The target is CcmK, a cyanobacterial protein that tiles the shell of the carboxysome. The binding site spans one of its helices and the neighbouring strand, and the binder is a 118-residue nanobody. All structures and binding changes described here are computed, and none has been confirmed by measurement.

Target sequence: MTIAIGMVQVKGYPSALQVADGMVKAAQVTVVSCESIGAAYWTVVIRGDVAEVNAAVAAGIDAVRSVHGGEVVSHQIIARPEGNLEPVLPINPDAAARLDDYLL

Starting nanobody: QVQLQESGGGLVQPGGSLRLSCAASGSTFSIDLMGWYRQVPGKERELVATINTDGDAAFADSARGRFTISRGNAKNTVYLQMNNLKPEDTAVYYCWSLESGYGSPQTWGQGTQVTVSS

A model of the two together, with the target as the first chain:
Amino acid sequence: MTIAIGMVQVKGYPSALQVADGMVKAAQVTVVSCESIGAAYWTVVIRGDVAEVNAAVAAGIDAVRSVHGGEVVSHQIIARPEGNLEPVLPINPDAAARLDDYLL
Amino acid sequence: QVQLQESGGGLVQPGGSLRLSCAASGSTFSIDLMGWYRQVPGKERELVATINTDGDAAFADSARGRFTISRGNAKNTVYLQMNNLKPEDTAVYYCWSLESGYGSPQTWGQGTQVTVSS
């Protein structure tokens, strides 16, 4: 059983909320983080079966692109992550003051 | 730029089957995901199915168990096999792709009409 990781980076917090909402409505995934890096860019991180993560990433990107001014910066899917990545997800060194509990 | 060429739509009776196909060309980056959306006039576009390069597939609840999706040998062609079609499946079906590059480029086909009626 594969537990995949999906990430979508967008400009602005309202777009991040749209991504998260679109993802969870479209697929059986868990949002494990929604945090900013720097001033403007927000990353939504999900976990679930690889097929569900794929669908969620697609739906999340589509959701934000239907919003006026919505902008997708990037996405990443780790279909078959090695080892236990949970202690390091979704952390960025700039946000290193918090490795928050993302157990959703 | 990715270009998507769709085929296989048409008119079919309830309970019938259709197979849609979509070929992608001109990609700059690897195509992470391909799949199908559909749109009924007056409604929002709905994700029907996705598939990645490894063959991992997902379906909307309305399609689960009736539709299958596969990806061709070069992984830039996808097929949607639609079985046990219902009038509710009537829509324009759009092939869709997502590239891995910056900005997560996505491309839509021009659509193919599927009509299920007696």

Residues are numbered sequentially along each chain, without an antibody numbering scheme. At the start, the nanobody's CDR2 and framework face the target helix from V50 to D62, while CDR3 reaches target I61, R65, V73 and H75. Each design is built on, and compared with, the best one so far, called the template. Substitutions are always in the binder.

Does G55->D, in CDR2, weaken or strengthen binding to the target? It is predicted to strengthen it, and this design becomes the template. Neither glycine nor aspartate touches the target steadily. Elsewhere, binder Y37 gains a hydrogen bond to the backbone of target A58, binder W108 settles against target D62, and binder N52 loses its packing on target N54. Any benefit therefore seems indirect.

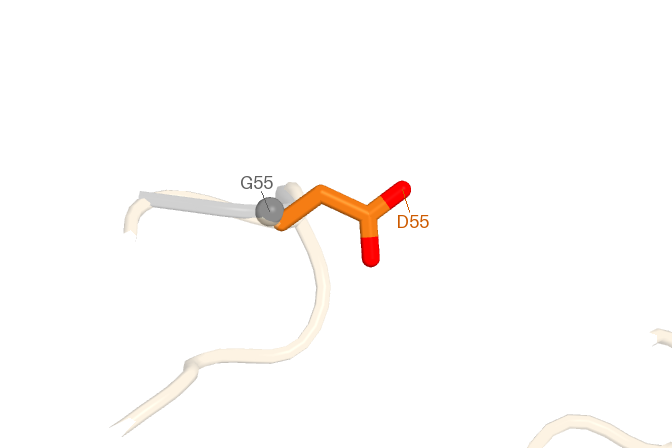
G55->D has no target residue close enough to draw; in these close-ups the old side chain is gray, the new one orange and target residues blue. Only one of the repeated predictions is pictured each time, with dashes for its possible hydrogen bonds; the discussion ignores those that don't recur across predictions.

How does A58->V, in CDR2, compare with the template? It probably underperforms by a wide margin. Binder A58 rests against target A51, and with valine no reliable binding arrangement emerges. A branched side chain may be too bulky for so close an approach to the helix.

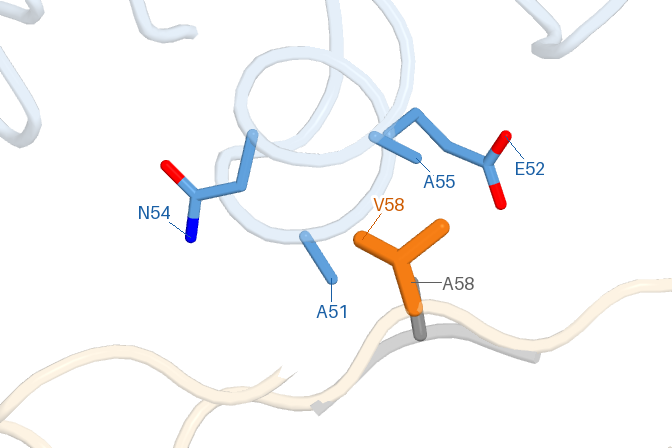
A58->V is overlaid on the template's pose, beside target A51, E52, N54 and A55.

Would A58->V in CDR2, with S104->V, P105->S and Q106->D in CDR3, count as affinity maturation? No, predicted affinity erodes sharply. In the template, binder S104 hydrogen-bonds to target H75 and binder Q106 to target R65. Here the nanobody docks differently, with V104 against target A20, D21 and V24, and D106 against target Y13 and L17. The valine at 58 is already costly alone, so the CDR3 substitutions cannot be judged separately.

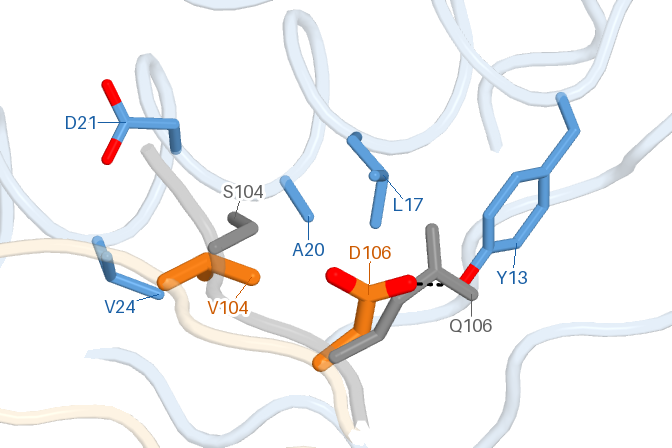
S104->V and Q106->D appear near target Y13, L17, A20, D21 and V24, with the template overlaid on the new pose.

In short, what is the expected effect of D56->S, in CDR2? It is expected to diminish binding greatly. The aspartate lies against target V50, whereas the shorter serine only grazes target V50 and N54. Binder N52 regains its contact with target N54, but this apparently cannot make up for the lost reach.

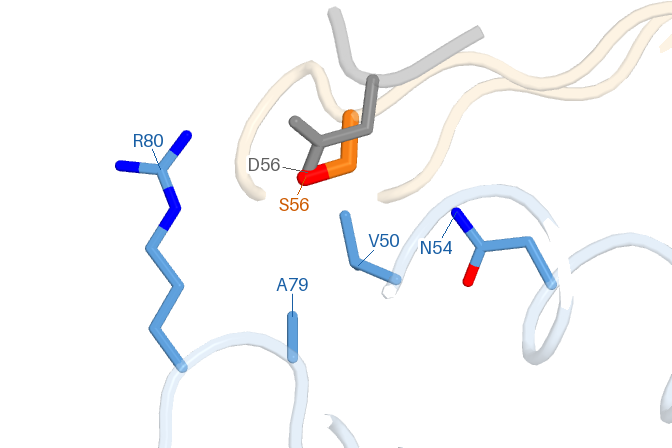
D56->S is shown with target V50, N54, A79 and R80.

What does Q106->R, in CDR3, do to recognition of the target? Predicted recognition suffers badly. The glutamine both hydrogen-bonds to target R65 and lies along it, while the arginine design cannot be placed with confidence. Repulsion between two neighbouring positive charges is a plausible cause.

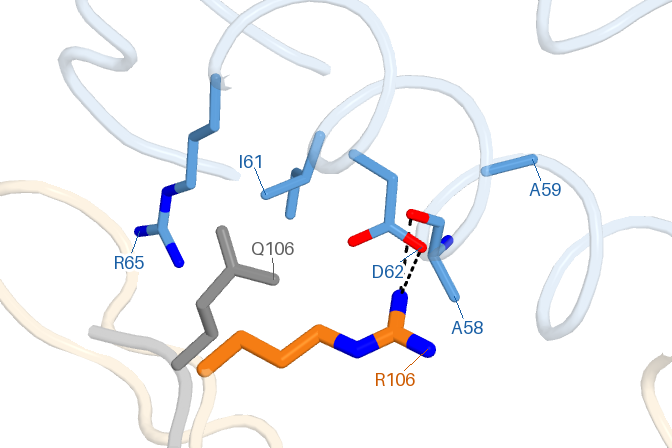
Q106->R is shown with target A58, I61, D62 and R65.

Do L33->M in CDR1, N52->E in CDR2, and Y102->F and S104->G in CDR3 weaken or strengthen binding? They weaken it greatly in the prediction. Binder L33 leaves target N54, and glycine cannot make the serine's side-chain bonds to target H75. The nanobody moves to another surface, where its F102 nestles among target Y13, L17, W42 and their neighbours. That hydrophobic contact looks attractive but does not rescue the design, and no single substitution can be blamed.

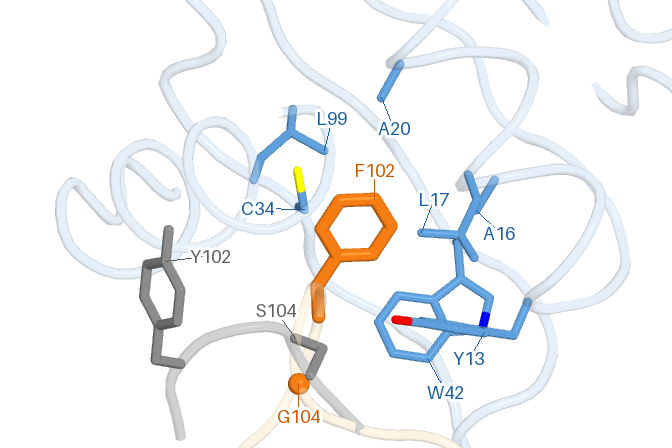
Y102->F and S104->G appear near target Y13, L17, A20 and W42, with the template overlaid on the new pose.

How does a design with D56->N in CDR2 and Y102->S, G103->P and P105->Q in CDR3 measure up to the template? It probably falls far short. Binder N56 still rests on target V50, but S102 hardly reaches target V73, against which the tyrosine lay. Proline has no backbone NH, and the backbone hydrogen bond from position 103 to target V73 disappears. Binder residues 103, 104 and 106 all lose their bonds to target R65, which ends up near the like charge of binder R45. The damage seems to centre on CDR3.

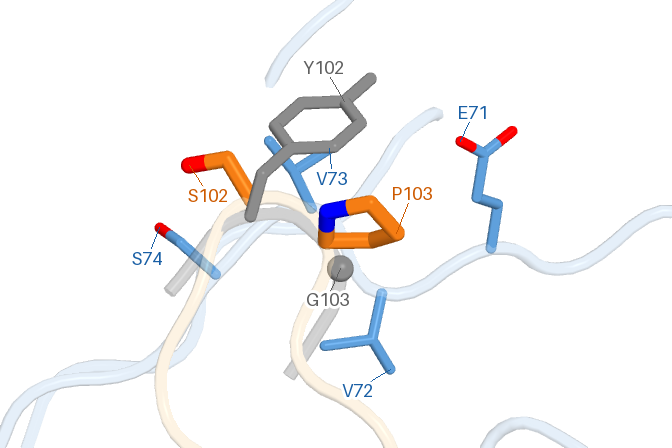
G103->P and Y102->S are shown with target E71, V72, V73 and S74.

Would Y102->P, G103->N, S104->A and Q106->P, all in CDR3, mature affinity? No, computed affinity drops steeply, and no dependable complex is found. The replaced residues hold target R65, V73, S74 and H75. Two prolines and the loss of a glycine may reshape the loop, and alanine lacks the serine's hydroxyl, but these effects cannot be separated.

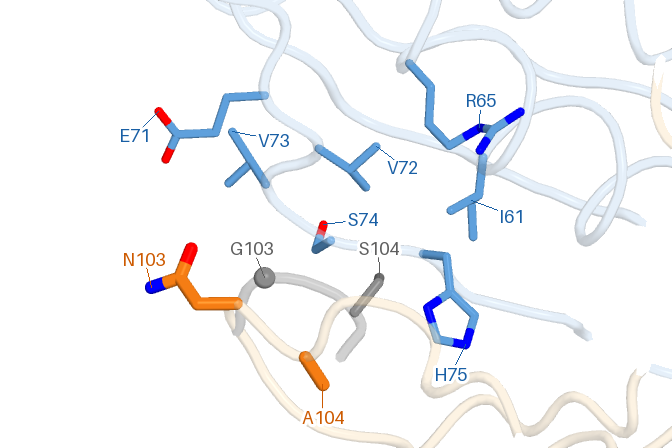
S104->A and G103->N are shown with target I61, R65, V73, S74 and H75.

Briefly, what should be expected of L98->F, in CDR3? Binding is expected to fall greatly. The leucine fits against target I61 and H75, while phenylalanine leaves the docking uncertain. Both are hydrophobic, so the likely problem is shape, with too little room for a rigid ring.

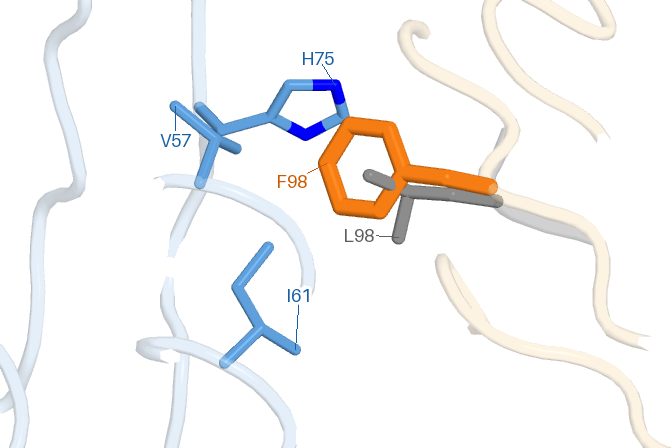
L98->F is overlaid on the template's pose, beside target V57, I61 and H75.

How does S104->Y, in CDR3, affect the way the binder recognises the target? Recognition is predicted to suffer severely. The serine sits against target S74 and H75, bonding to both the backbone and side chain of the histidine. With tyrosine, no convincing complex forms. It keeps a hydroxyl, but presumably holds it too far out, on a ring too large for the space.

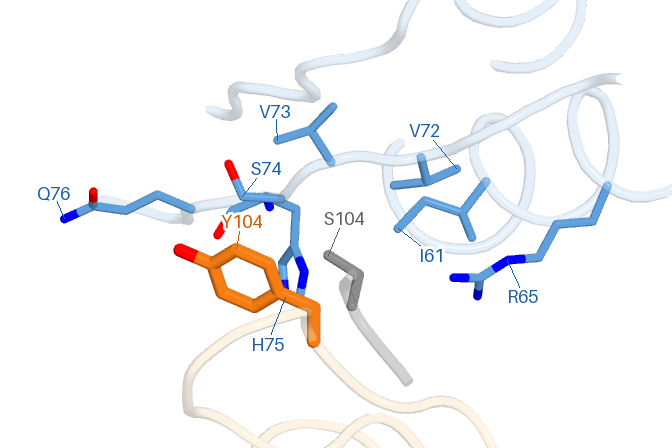
S104->Y is overlaid on the template's pose, beside target I61, R65, V73, S74 and H75.

Does S104->Q, at the same CDR3 position, weaken or strengthen binding? It is predicted to weaken it greatly. Glutamine gives up the bonds to target H75 and merely brushes target E71. Binder G103 and Q106 also lose their bonds to target R65. Polarity alone seems insufficient here, and the serine's short length probably matters too.

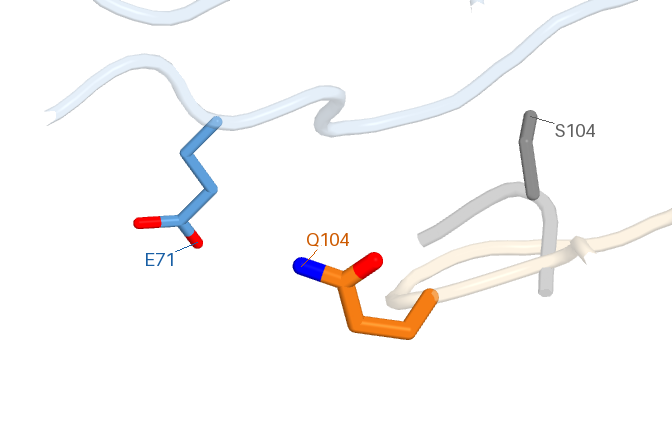
S104->Q appears near target E71, with the template overlaid on the new pose.

How do D32->R in CDR1, A57->F and A58->M in CDR2, and Y102->W in CDR3 fare against the template? They probably do much worse, and the binder's position becomes uncertain. In the template, D32 hydrogen-bonds to target H75, both alanines lie near target A51, and Y102 rests on target V73. Every replacement is larger and one reverses a charge, so crowding is plausible, though its source is unresolved.

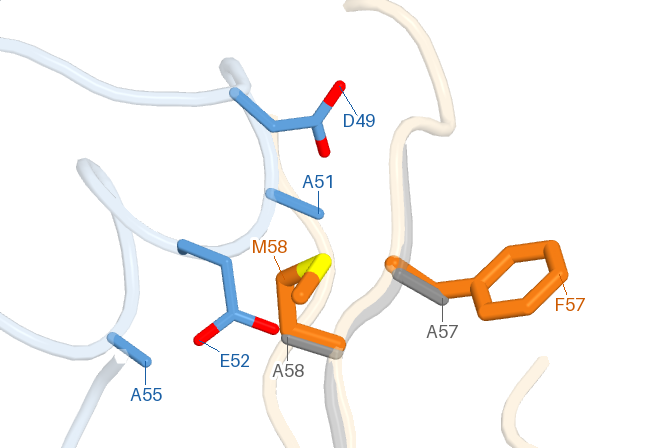
A58->M and A57->F are overlaid on the template's pose, beside target D49, A51, E52 and A55.

Would Q106->F, in CDR3, be an affinity-maturing substitution? Yes, predicted affinity rises, and this design becomes the template. The glutamine's hydrogen bond to target R65 is gone, but the ring spreads over target A58, I61, D62 and R65. Binder Y37 switches its hydrogen bond to target D62, binder T50 gains contact with target A55, and binder W108 leaves target D62. Covering this partly hydrophobic stretch of helix appears to be worth more than one exposed polar bond, and a neutral ring avoids the repulsion suspected with arginine.

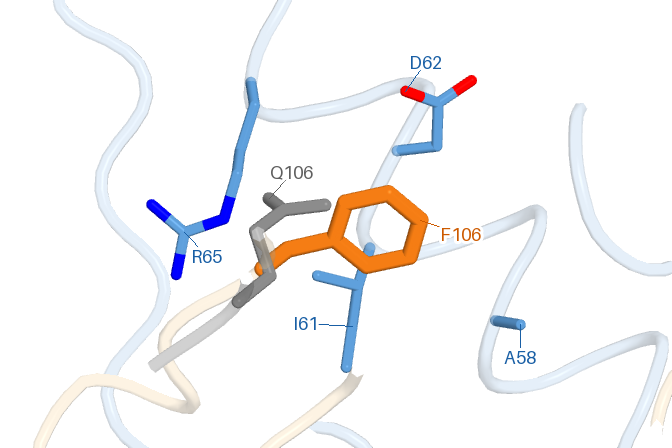
Q106->F is shown with target A58, I61, D62 and R65.

What is the expected effect of D32->E in CDR1, T53->S and D56->N in CDR2, and S100->K in CDR3? They are expected to enhance binding, and all four pass into the template. Binder E32 keeps the hydrogen bond to target H75, S53 makes no steady contact, and K100 only skims target H75, as the serine did. Binder N56 cannot form the aspartate's salt bridge to target R80, yet it stays against target V50, suggesting that reach matters more than charge here. Binder T50 gains packing on target N54. These modest differences do not clearly explain the gain or assign it to one substitution.

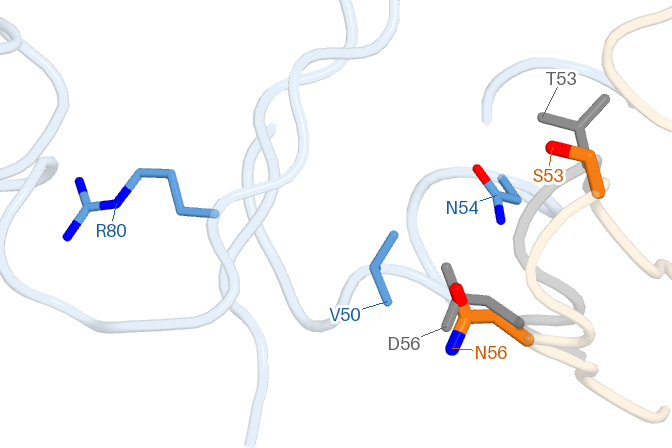
D56->N and T53->S are shown with target V50, N54 and R80.

What happens to recognition with T50->S and N52->Y in CDR2, plus L98->I and S104->Y in CDR3? Modelled recognition suffers heavily, with no trustworthy docking. The substitutions alter binder T50 against target N54 and A55, L98 against target I61 and H75, and S104 at target H75. The tyrosine at 104 fared badly alone on an earlier template and could account for the loss, leaving the others unjudged.

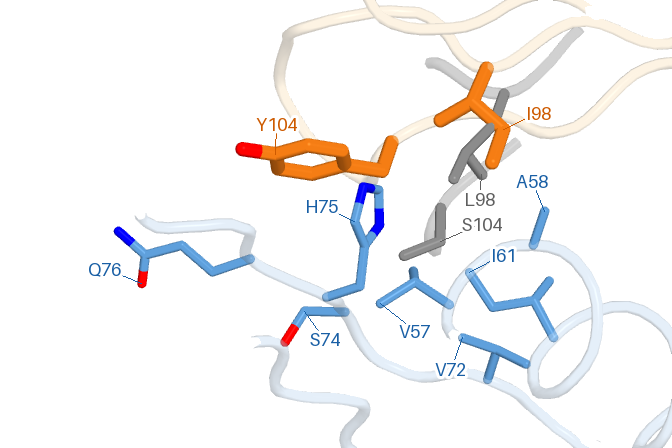
S104->Y and L98->I are overlaid on the template's pose, beside target V57, I61, S74 and H75.

Does S104->M, in CDR3, weaken or strengthen binding? The prediction is a large weakening. Methionine cannot replace the serine's hydrogen bonds to target H75 and finds no steady partner. The nanobody shifts, losing its R45 salt bridge to target D62, its T50 contact with target N54 and its L98 contact with target I61. The serine thus appears to help position the whole interface.

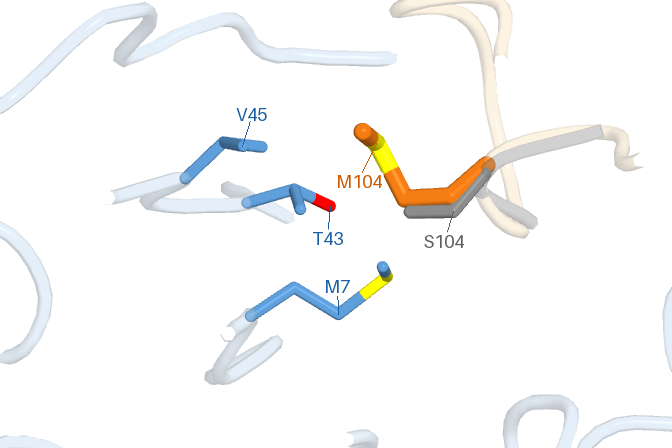
S104->M appears near target M7, T43 and V45, with the template overlaid on the new pose.

How does combining N52->S and N56->Y in CDR2 with E99->D and S104->I in CDR3 compare with the template? It probably underperforms greatly, and no binding mode stands out. Binder N52 and E99 have only marginal contacts, whereas N56 rests on target V50 and S104 bonds to target H75. Isoleucine has no hydroxyl and is a likely contributor, although it is not tested alone.

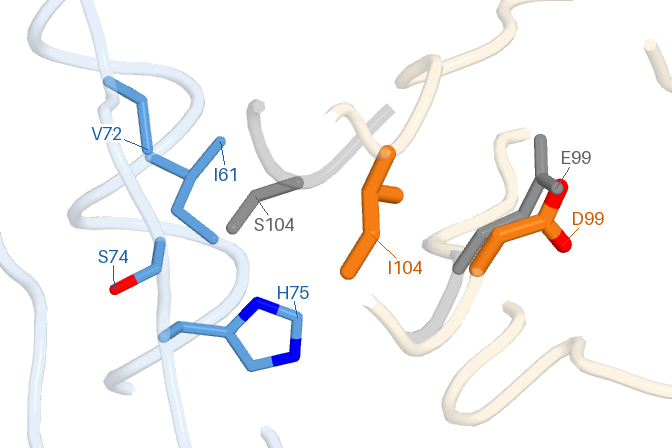
S104->I and E99->D are overlaid on the template's pose, beside target I61, V72, S74 and H75.

Would T50->D, in CDR2, mature affinity? No, predicted affinity erodes sharply. The threonine lies against target N54 and A55, and the aspartate design yields no well-defined complex. Burying a negative charge against the helix without a positive partner is probably costly.

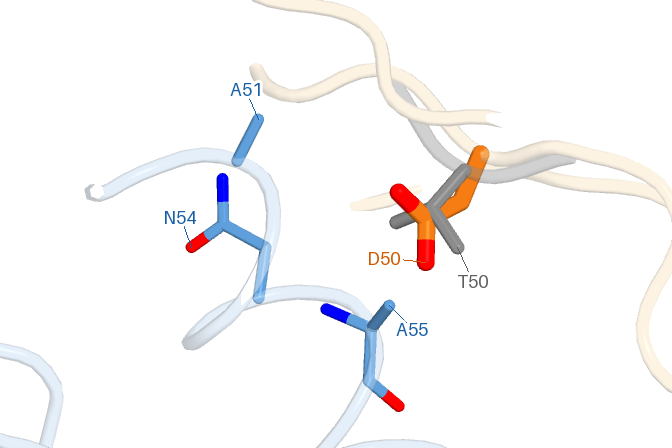
T50->D is overlaid on the template's pose, beside target A51, N54 and A55.

In brief, what is expected from E32->K and L33->I in CDR1, with T50->V and N56->Q in CDR2? Binding is expected to diminish greatly, and the placement of the nanobody is again unclear. The original residues contact target H75, N54, A55 and V50. Three substitutions look conservative, but together with the charge reversal they disturb several close contacts at once, so the cause remains open.

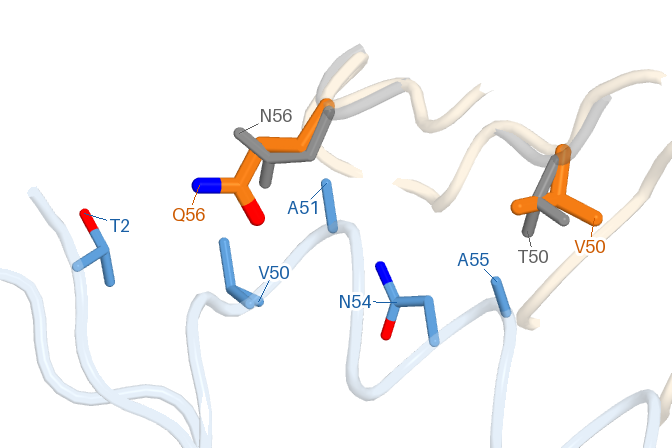
N56->Q and T50->V are overlaid on the template's pose, beside target V50, A51, N54 and A55.

The best design overall carries D32->E, T53->S, G55->D, D56->N, S100->K and Q106->F. It is predicted to bind far better than the starting nanobody, through a confidently modelled interface.

Final sequence: QVQLQESGGGLVQPGGSLRLSCAASGSTFSIELMGWYRQVPGKERELVATINSDDNAAFADSARGRFTISRGNAKNTVYLQMNNLKPEDTAVYYCWSLEKGYGSPFTWGQGTQVTVSS

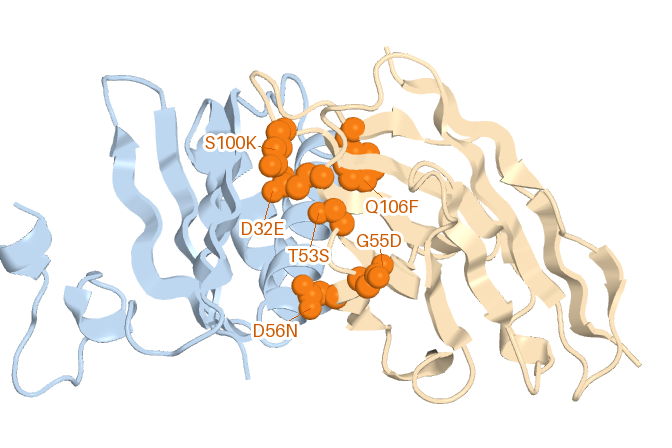
The final complex shows the target in pale blue, the binder in pale orange and the side chains that differ from the start as orange spheres.

The predictions favor a binder that grips the target's strand and helix together. At the strand, they favor a small hydrogen-bonding serine at binder 104 for target H75, since tyrosine, glutamine and methionine each cost heavily on their own. Beside it, binder G103 pairs with the backbone of target V73, and an acidic residue at binder 32 also bonds to target H75.

On the helix, they favor phenylalanine at binder 106 over target A58 and I61, with leucine at 98 against target I61 and H75. Binder T50, a small A58, and an aspartate or asparagine at 56 fit the stretch from target V50 to A55. Binder L33, L47 and W96 add packing, and framework Y37 and R45 engage target D62, though none of these is tested alone.

The predictions argue against extra bulk at binder 58, 98 or 104, a side chain as short as serine at 56, a negative charge at 50, and a positive charge at 106 next to target R65.